Interviewer: The target is phytanoyl-CoA dioxygenase from Rhabditina.

Target sequence: MHQDLHYFPFRPADFICCAWTAMEKVNRANGCLVVVPGTHKGTLLPHEYPKWEGGVNKAYHGIQDYDPSMPRTYVEMEAGDTVFFHPILIHGSGANRTEGFRKAISCHYANDDLCRYIDVKNSTQEELSKEIIDIVKKRVQRHHGDADDLELDYADIWRMRARAVNGTRANL

Starting minibinder: MSFNPDSWYVVVPLSPEAKKVLDEVKKALEKYEKDGKDENYKKAEELAVKLARLPPVKEVREERGQDENSNIVVFEPEFH

Folding the sequences together gives this model.
Amino acid sequence: MHQDLHYFPFRPADFICCAWTAMEKVNRANGCLVVVPGTHKGTLLPHEYPKWEGGVNKAYHGIQDYDPSMPRTYVEMEAGDTVFFHPILIHGSGANRTEGFRKAISCHYANDDLCRYIDVKNSTQEELSKEIIDIVKKRVQRHHGDADDLELDYADIWRMRARAVNGTRANL
Amino acid sequence: MSFNPDSWYVVVPLSPEAKKVLDEVKKALEKYEKDGKDENYKKAEELAVKLARLPPVKEVREERGQDENSNIVVFEPEFH
């Protein structure tokens, strides 16, 4: 279980919207989304990544000290349905039991006039930001052979992935 | 964006136009899984961005505080 806002270096959260589109019919048995209703009114909680022996480097983080007794709602959807949710909403999904990457599409929208990049240094997001920067550097090294002098800001990684869907680019 | 303070999540079906684009995404991903060619994966990504631009959910956009005069970005879609 996690909150998507843990990954985002931009605010305020109320102007960000997460989307998850089912490509096939999803239910509890095949890994539909599960949400904890009302948790969007809370705060961004500390997250941590699962520890594996052998040094697997993953950017997957889950909420520290998650309370499993919290009420859950399973979001069962037909193919083509989209669930929109707040970036603080506590949620998870089951394992993908389909072949390949054809269960769901996720994306995130932001109001580019009102949102601004923030500095995640000295925050609960700093560890994640360093992991993602490292992953991107390794990808560049594999494709271009030299990333030692590459200066990457966490915000720049997100800025490069942003696409205008209404109007023009502004703050993000 | 504005959120309903009670539960804030909402499930919305895609329009018929958007469902056609979703079918194209699925076809491109299927080709990628069969042949491993990056061009098919990149096509699926561009189709997913096209899907993200279709406005089947005006009501959700307005609840997100994003009206027709707002500048709005999407961050590149991910497949699961």

Designer: Every structure and binding effect here is a prediction, plausible but unmeasured.

Interviewer: What does S7V do in the binder's opening loop?

Designer: It ranks level with the starting design, our baseline. Ser7 only grazes the target around Pro37 and His40, and valine merely brushes His40, so little is exchanged.

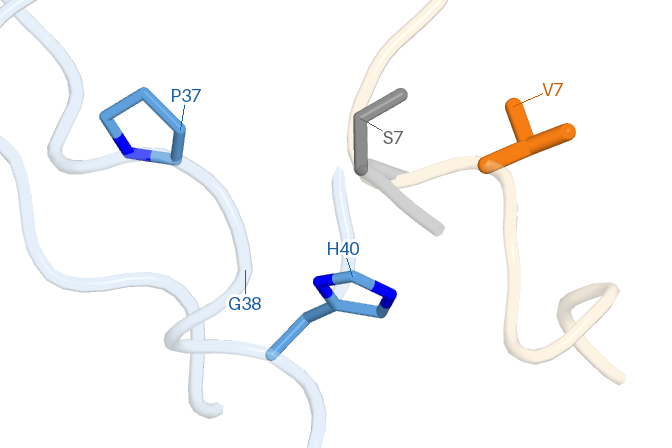
S7V near Pro37, Gly38 and His40, with the old side chain gray, the new one orange and target residues blue. These views use one predicted model apiece and draw its polar contacts as dashes; the description keeps to bonds found in a majority of the models.

Interviewer: And P5Q, in the same loop?

Designer: The score is essentially unchanged. Pro5's backbone hydrogen bond to the target's Lys41 disappears, but the binder's Asp6 forms a salt bridge with that lysine, perhaps compensating.

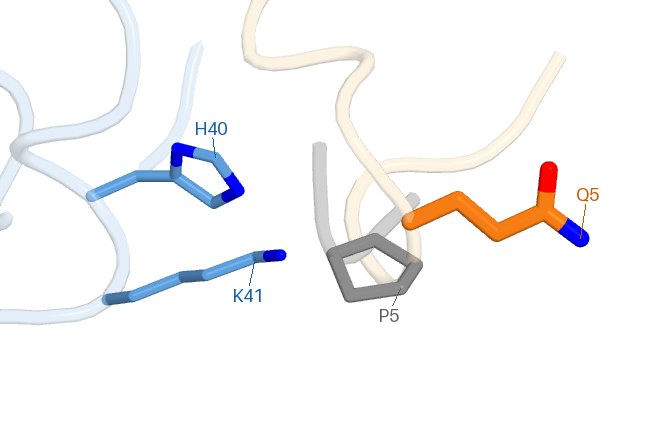
P5Q beside the target's His40 and Lys41.

Interviewer: What about F3Y?

Designer: It ties with the baseline. Phe3 rests against the target's Asp14 and His86, while tyrosine finds no stable partner. That packing seems dispensable.

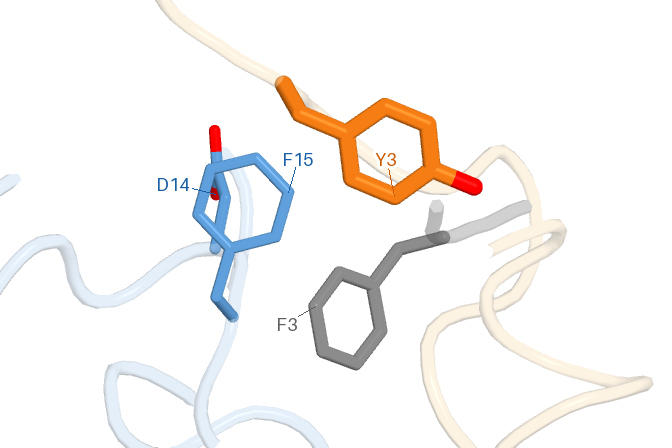
F3Y near the target's Asp14 and Phe15, with the old binder overlaid on the new pose.

Interviewer: How does E46D+F75I fare, in the second helix and second strand?

Designer: It ranks about the same. The shorter Asp46 preserves the salt bridge to the target's Arg163. Ile75 loses the ring's reach to Ala162 and Leu172 on the target, but keeps the packing on Phe10 and Trp158 and the backbone pairing with His108.

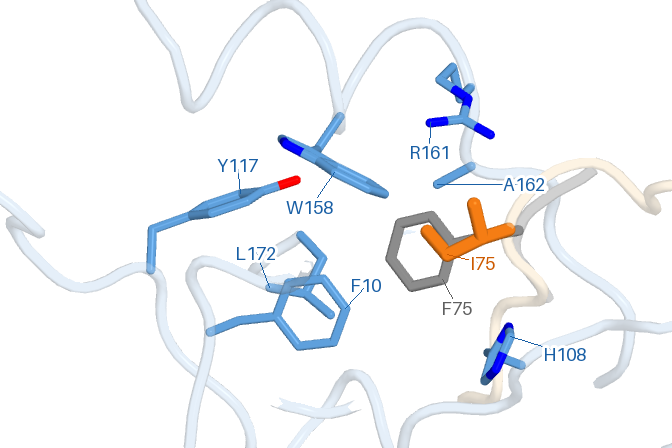
F75I among the target's Phe10, His108, Trp158, Ala162 and Leu172.

Interviewer: And E30Y, in the first helix?

Designer: It makes no real difference in silico. Tyrosine lies against the target's Arg102, which glutamate hardly reaches, but the added contact brings no evident benefit.

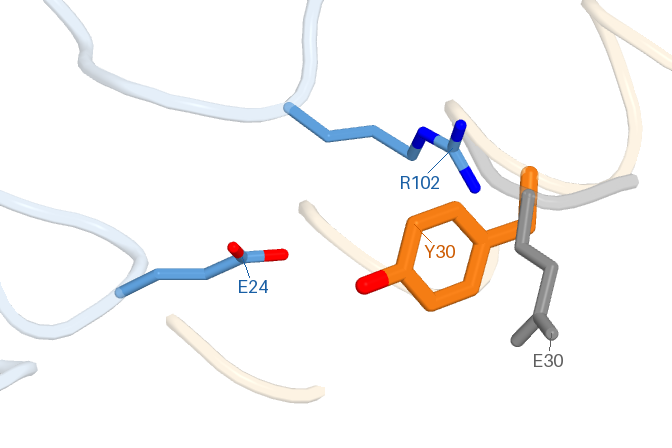
E30Y near the target's Glu24 and Arg102.

Interviewer: E78R reverses a charge on the second strand. What happens?

Designer: The rank holds steady. A salt bridge with the target's Arg161 becomes a meeting of like charges, yet the backbone bond to its Ser106 survives. Strand pairing may matter more here than charge.

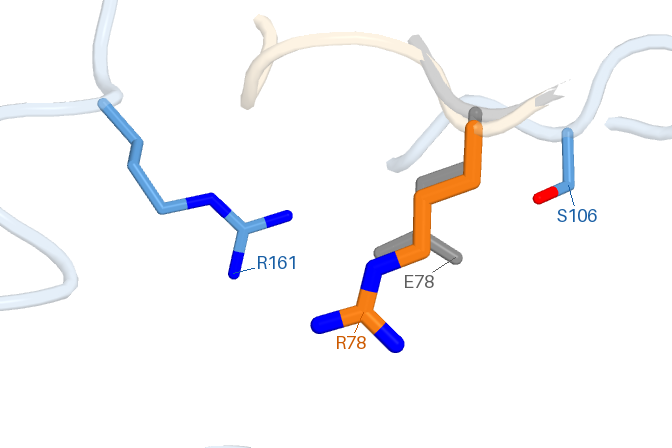
E78R with the target's Ser106 and Arg161.

Interviewer: What of H80M, at the binder's end?

Designer: It scores on a par with the baseline. Methionine packs against the target's Ser106 where histidine makes a hydrogen bond. Backbone pairing persists with the target's Lys103 and Ala104, though not Arg102.

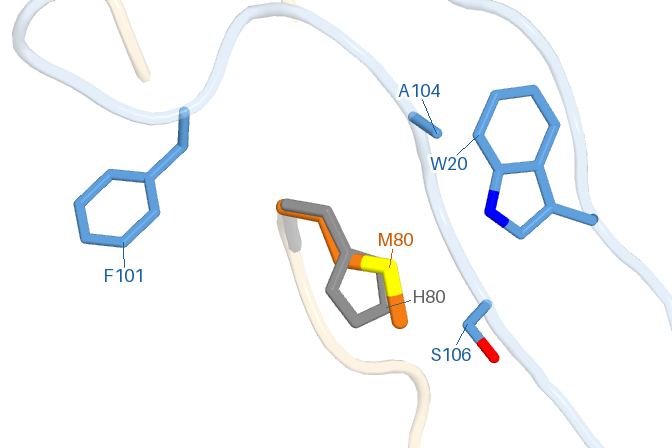
H80M near the target's Trp20, Phe101, Ala104 and Ser106.

Interviewer: How about M1R+R64Q?

Designer: This mutant is neither superior nor inferior by the score. Arg1 gives up methionine's packing on the target's Phe15. In the third helix, Gln64 only skims the target's Cys17, where arginine rests. Neither contact appears essential.

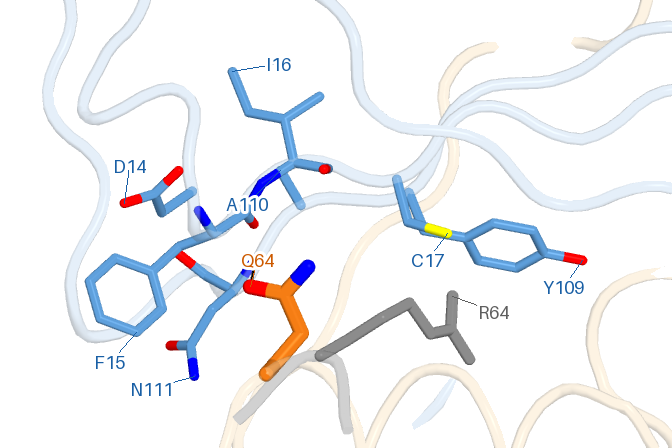
R64Q near the target's Asp14, Phe15, Ile16 and Cys17.

Interviewer: And M1F?

Designer: It ranks alongside the baseline. The binder's first residue moves from the target's Phe15 to Cys17, apparently an even trade of hydrophobic contacts.

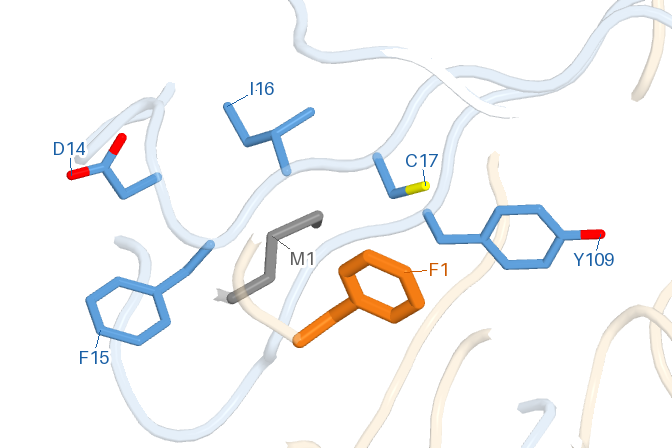
M1F near the target's Phe15 and Cys17.

Interviewer: What comes of R53A+V73A, in the second helix and second strand?

Designer: The score barely moves. Ala53 sheds both a repulsion with the target's Arg163 and a hydrogen bond to its Ala164 backbone, which may cancel. Ala73 loses packing on the target's Arg163 and Leu172 but stays paired with Ala110.

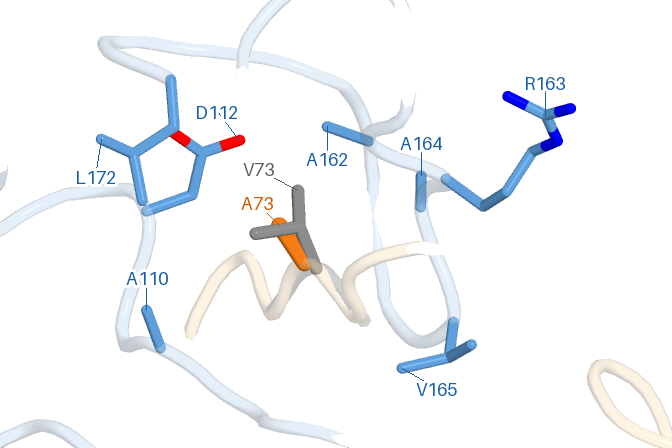
V73A among the target's Ala110, Asp112, Arg163 and Leu172.

Interviewer: And V10T+E46I?

Designer: The pair matches the baseline in silico. On the first strand, threonine is branched like valine and keeps both backbone pairing and packing with the target's Phe84. Ile46 cannot form the salt bridge to the target's Arg163, which looks optional.

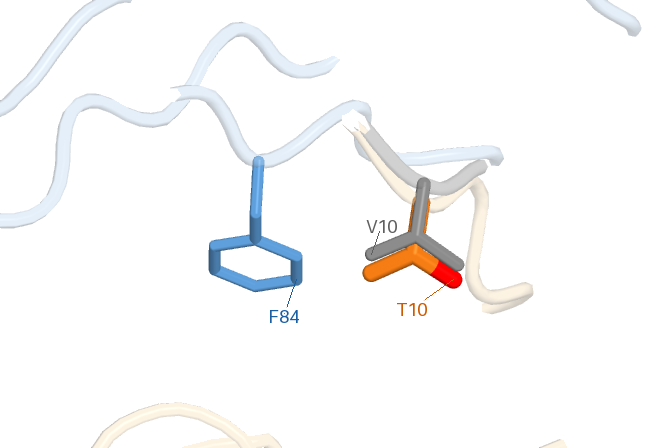
V10T against the target's Phe84.

Interviewer: How does F3L+S7D do?

Designer: It leaves the rank about where it is. Leu3 loses phenylalanine's contacts, while Asp7 gains a hydrogen bond to the target's His40 through its backbone. This loop seems permissive.

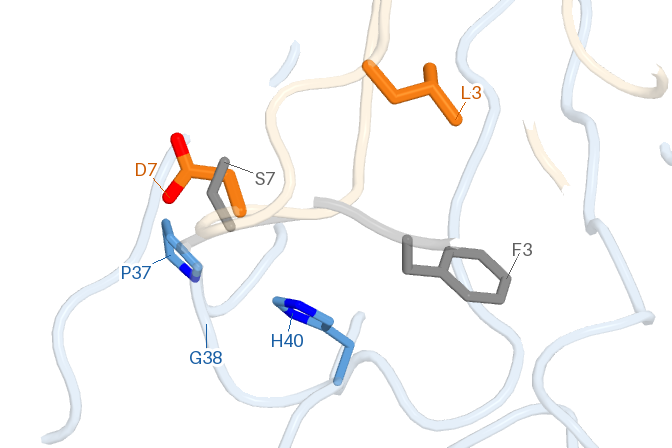
F3L+S7D near the target's Pro37, Gly38 and His40, with the old binder overlaid on the new pose.

Interviewer: What about F3Q+S70Q?

Designer: It outperforms the baseline in silico and takes its place. Gln3 has no lasting target contact. Gln70, in the loop before the second strand, retains serine's backbone bond to the target's Asn166, and its longer polar side chain adds a hydrogen bond to Asn111. That could explain the gain, but neither replacement is tested alone.

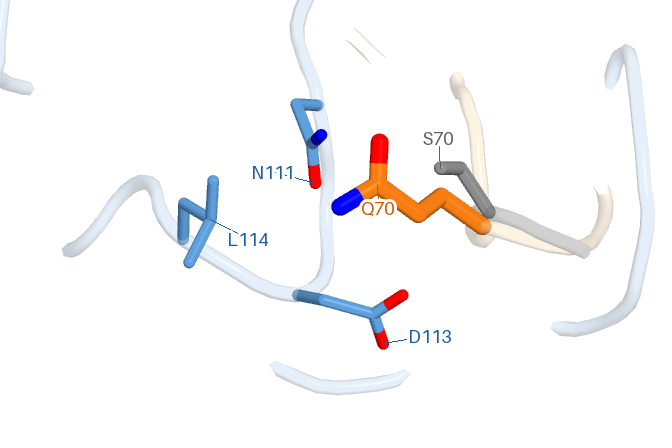
S70Q near the target's Asn111, Asp113 and Leu114.

Interviewer: And N71F+E76R, both on the second strand?

Designer: It ranks even with the new baseline, although the pose shifts. Phe71 trades asparagine's hydrogen bonds around the target's Asp112 and Asp113 for packing on Tyr109, Ala110 and Val165. Arg76 loses glutamate's salt bridge to the target's Arg163, and its backbone pairs with Ser106 instead of Arg161. The strand seems able to settle in different ways.

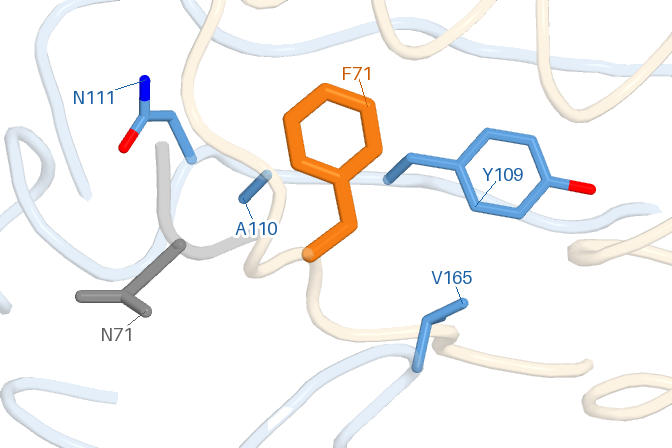
N71F near the target's Tyr109, Ala110 and Val165, with the old binder overlaid on the new pose.

Interviewer: What does E46I+R61V give?

Designer: No appreciable change in score. Ile46 again forfeits the bridge to the target's Arg163. Val61, in the third helix, settles on the target's Tyr109, whereas arginine only brushes Asn166. Any gain and loss may offset each other.

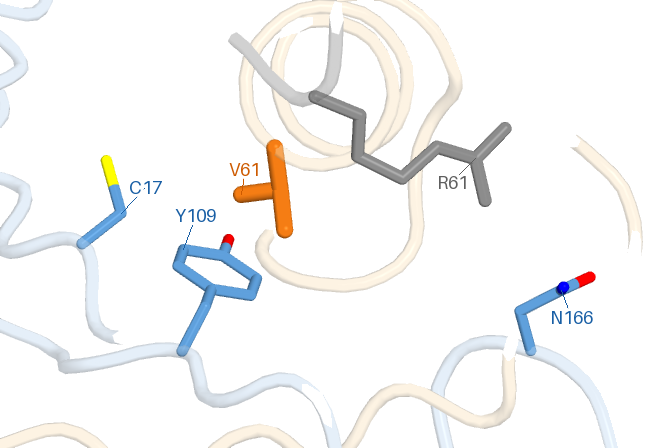
R61V near the target's Cys17, Tyr109 and Asn166.

Interviewer: And L22Y+E33K, in the first helix?

Designer: It underperforms in silico, so the baseline stays. Tyr22 extends leucine's contact with the target's Met23 to Thr21 and Gly80, and hydrogen bonds to the backbone of Ala22 and Gly80. Meanwhile the binder's Leu14 loses its own backbone bond to Gly80. Lys33 gives up glutamate's salt bridge with the target's Arg102 and rests on Phe101. Crowding or the charge reversal could be responsible, and this mutant cannot separate them.

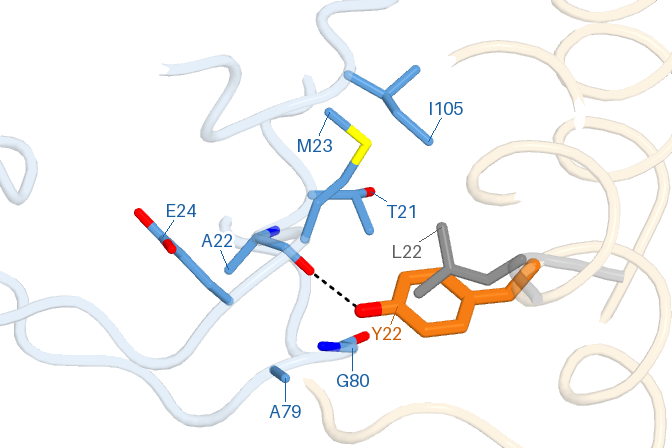
L22Y among the target's Thr21, Ala22, Met23 and Gly80.

Interviewer: How does Q66L fare, in the loop after the third helix?

Designer: It is superior by the score and becomes the baseline. Glutamine packs only on the target's Asn111, whereas leucine also reaches Phe15, Tyr109 and Ala110. A nonpolar side chain probably suits this largely hydrophobic patch. The binder's first helix also resettles, with Leu22 gaining the target's Thr21 and Ile105 and Glu33 losing its bridge to Arg102, so the benefit may not be purely local.

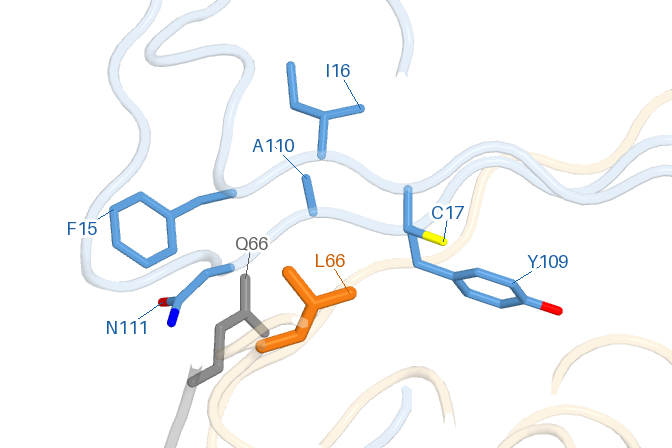
Q66L among the target's Phe15, Tyr109, Ala110 and Asn111, with the old binder overlaid on the new pose.

Interviewer: And D67H, next door?

Designer: It ranks far lower, and the baseline stands. Asp67 lies near the target's Asp113, so removing its charge might seem helpful, and the local contacts don't explain the drop. Histidine only grazes the target's Asn166. Farther away, the binder's Trp8 loses the target's Phe84 and Leu22 loses Ile105. Aspartate may help shape the loop and thereby the pose.

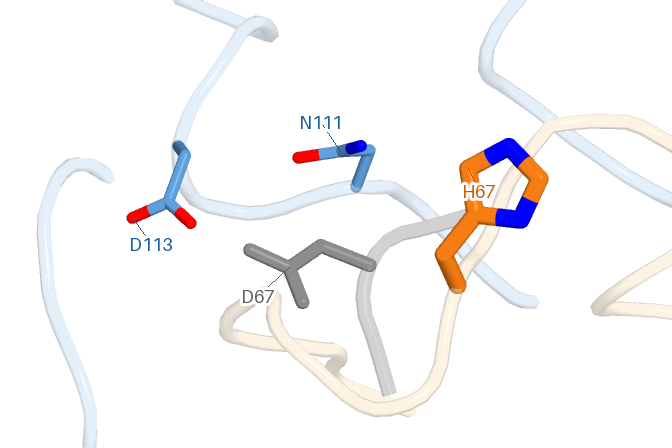
D67H near the target's Asn111 and Asp113.

Interviewer: Which design comes out best overall?

Designer: The one carrying F3Q+Q66L+S70Q, which ranks far higher than the start and has a confidently predicted interface.

Final sequence: MSQNPDSWYVVVPLSPEAKKVLDEVKKALEKYEKDGKDENYKKAEELAVKLARLPPVKEVREERGLDENQNIVVFEPEFH

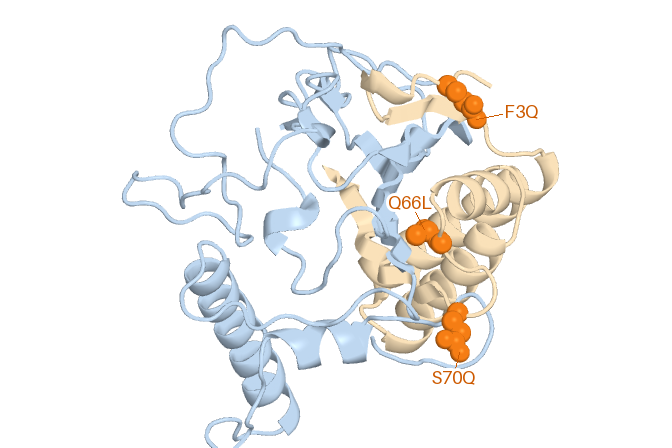
The final complex, with the target pale blue, the binder pale orange and side chains that differ from the start as orange spheres.

Interviewer: What does this target want from a binder?

Designer: The predictions favor backbone pairing along both binder strands, supported by hydrophobic side chains. The binder's Trp8, Tyr9 and Val10 through Val12 cover the target around Val83, Phe84 and Phe85, with threonine tolerated at position 10. The second strand, its register now shifted, pairs along the target's Arg102 to Asp112 and with Arg163 and Val165. Binder residues Ile72 through Phe75 supply nonpolar packing there, and Glu76 meets the target's Arg161.

Between the third helix and that strand, the predictions favor leucine at binder position 66, aspartate over histidine at 67 and, less certainly, glutamine at 70. The binder's first few residues and the salt bridges from positions 46 and 78 appear negotiable in the designs where they are changed. What the predictions disfavor is histidine at 67, and bulky tyrosine at 22 combined with lysine at 33.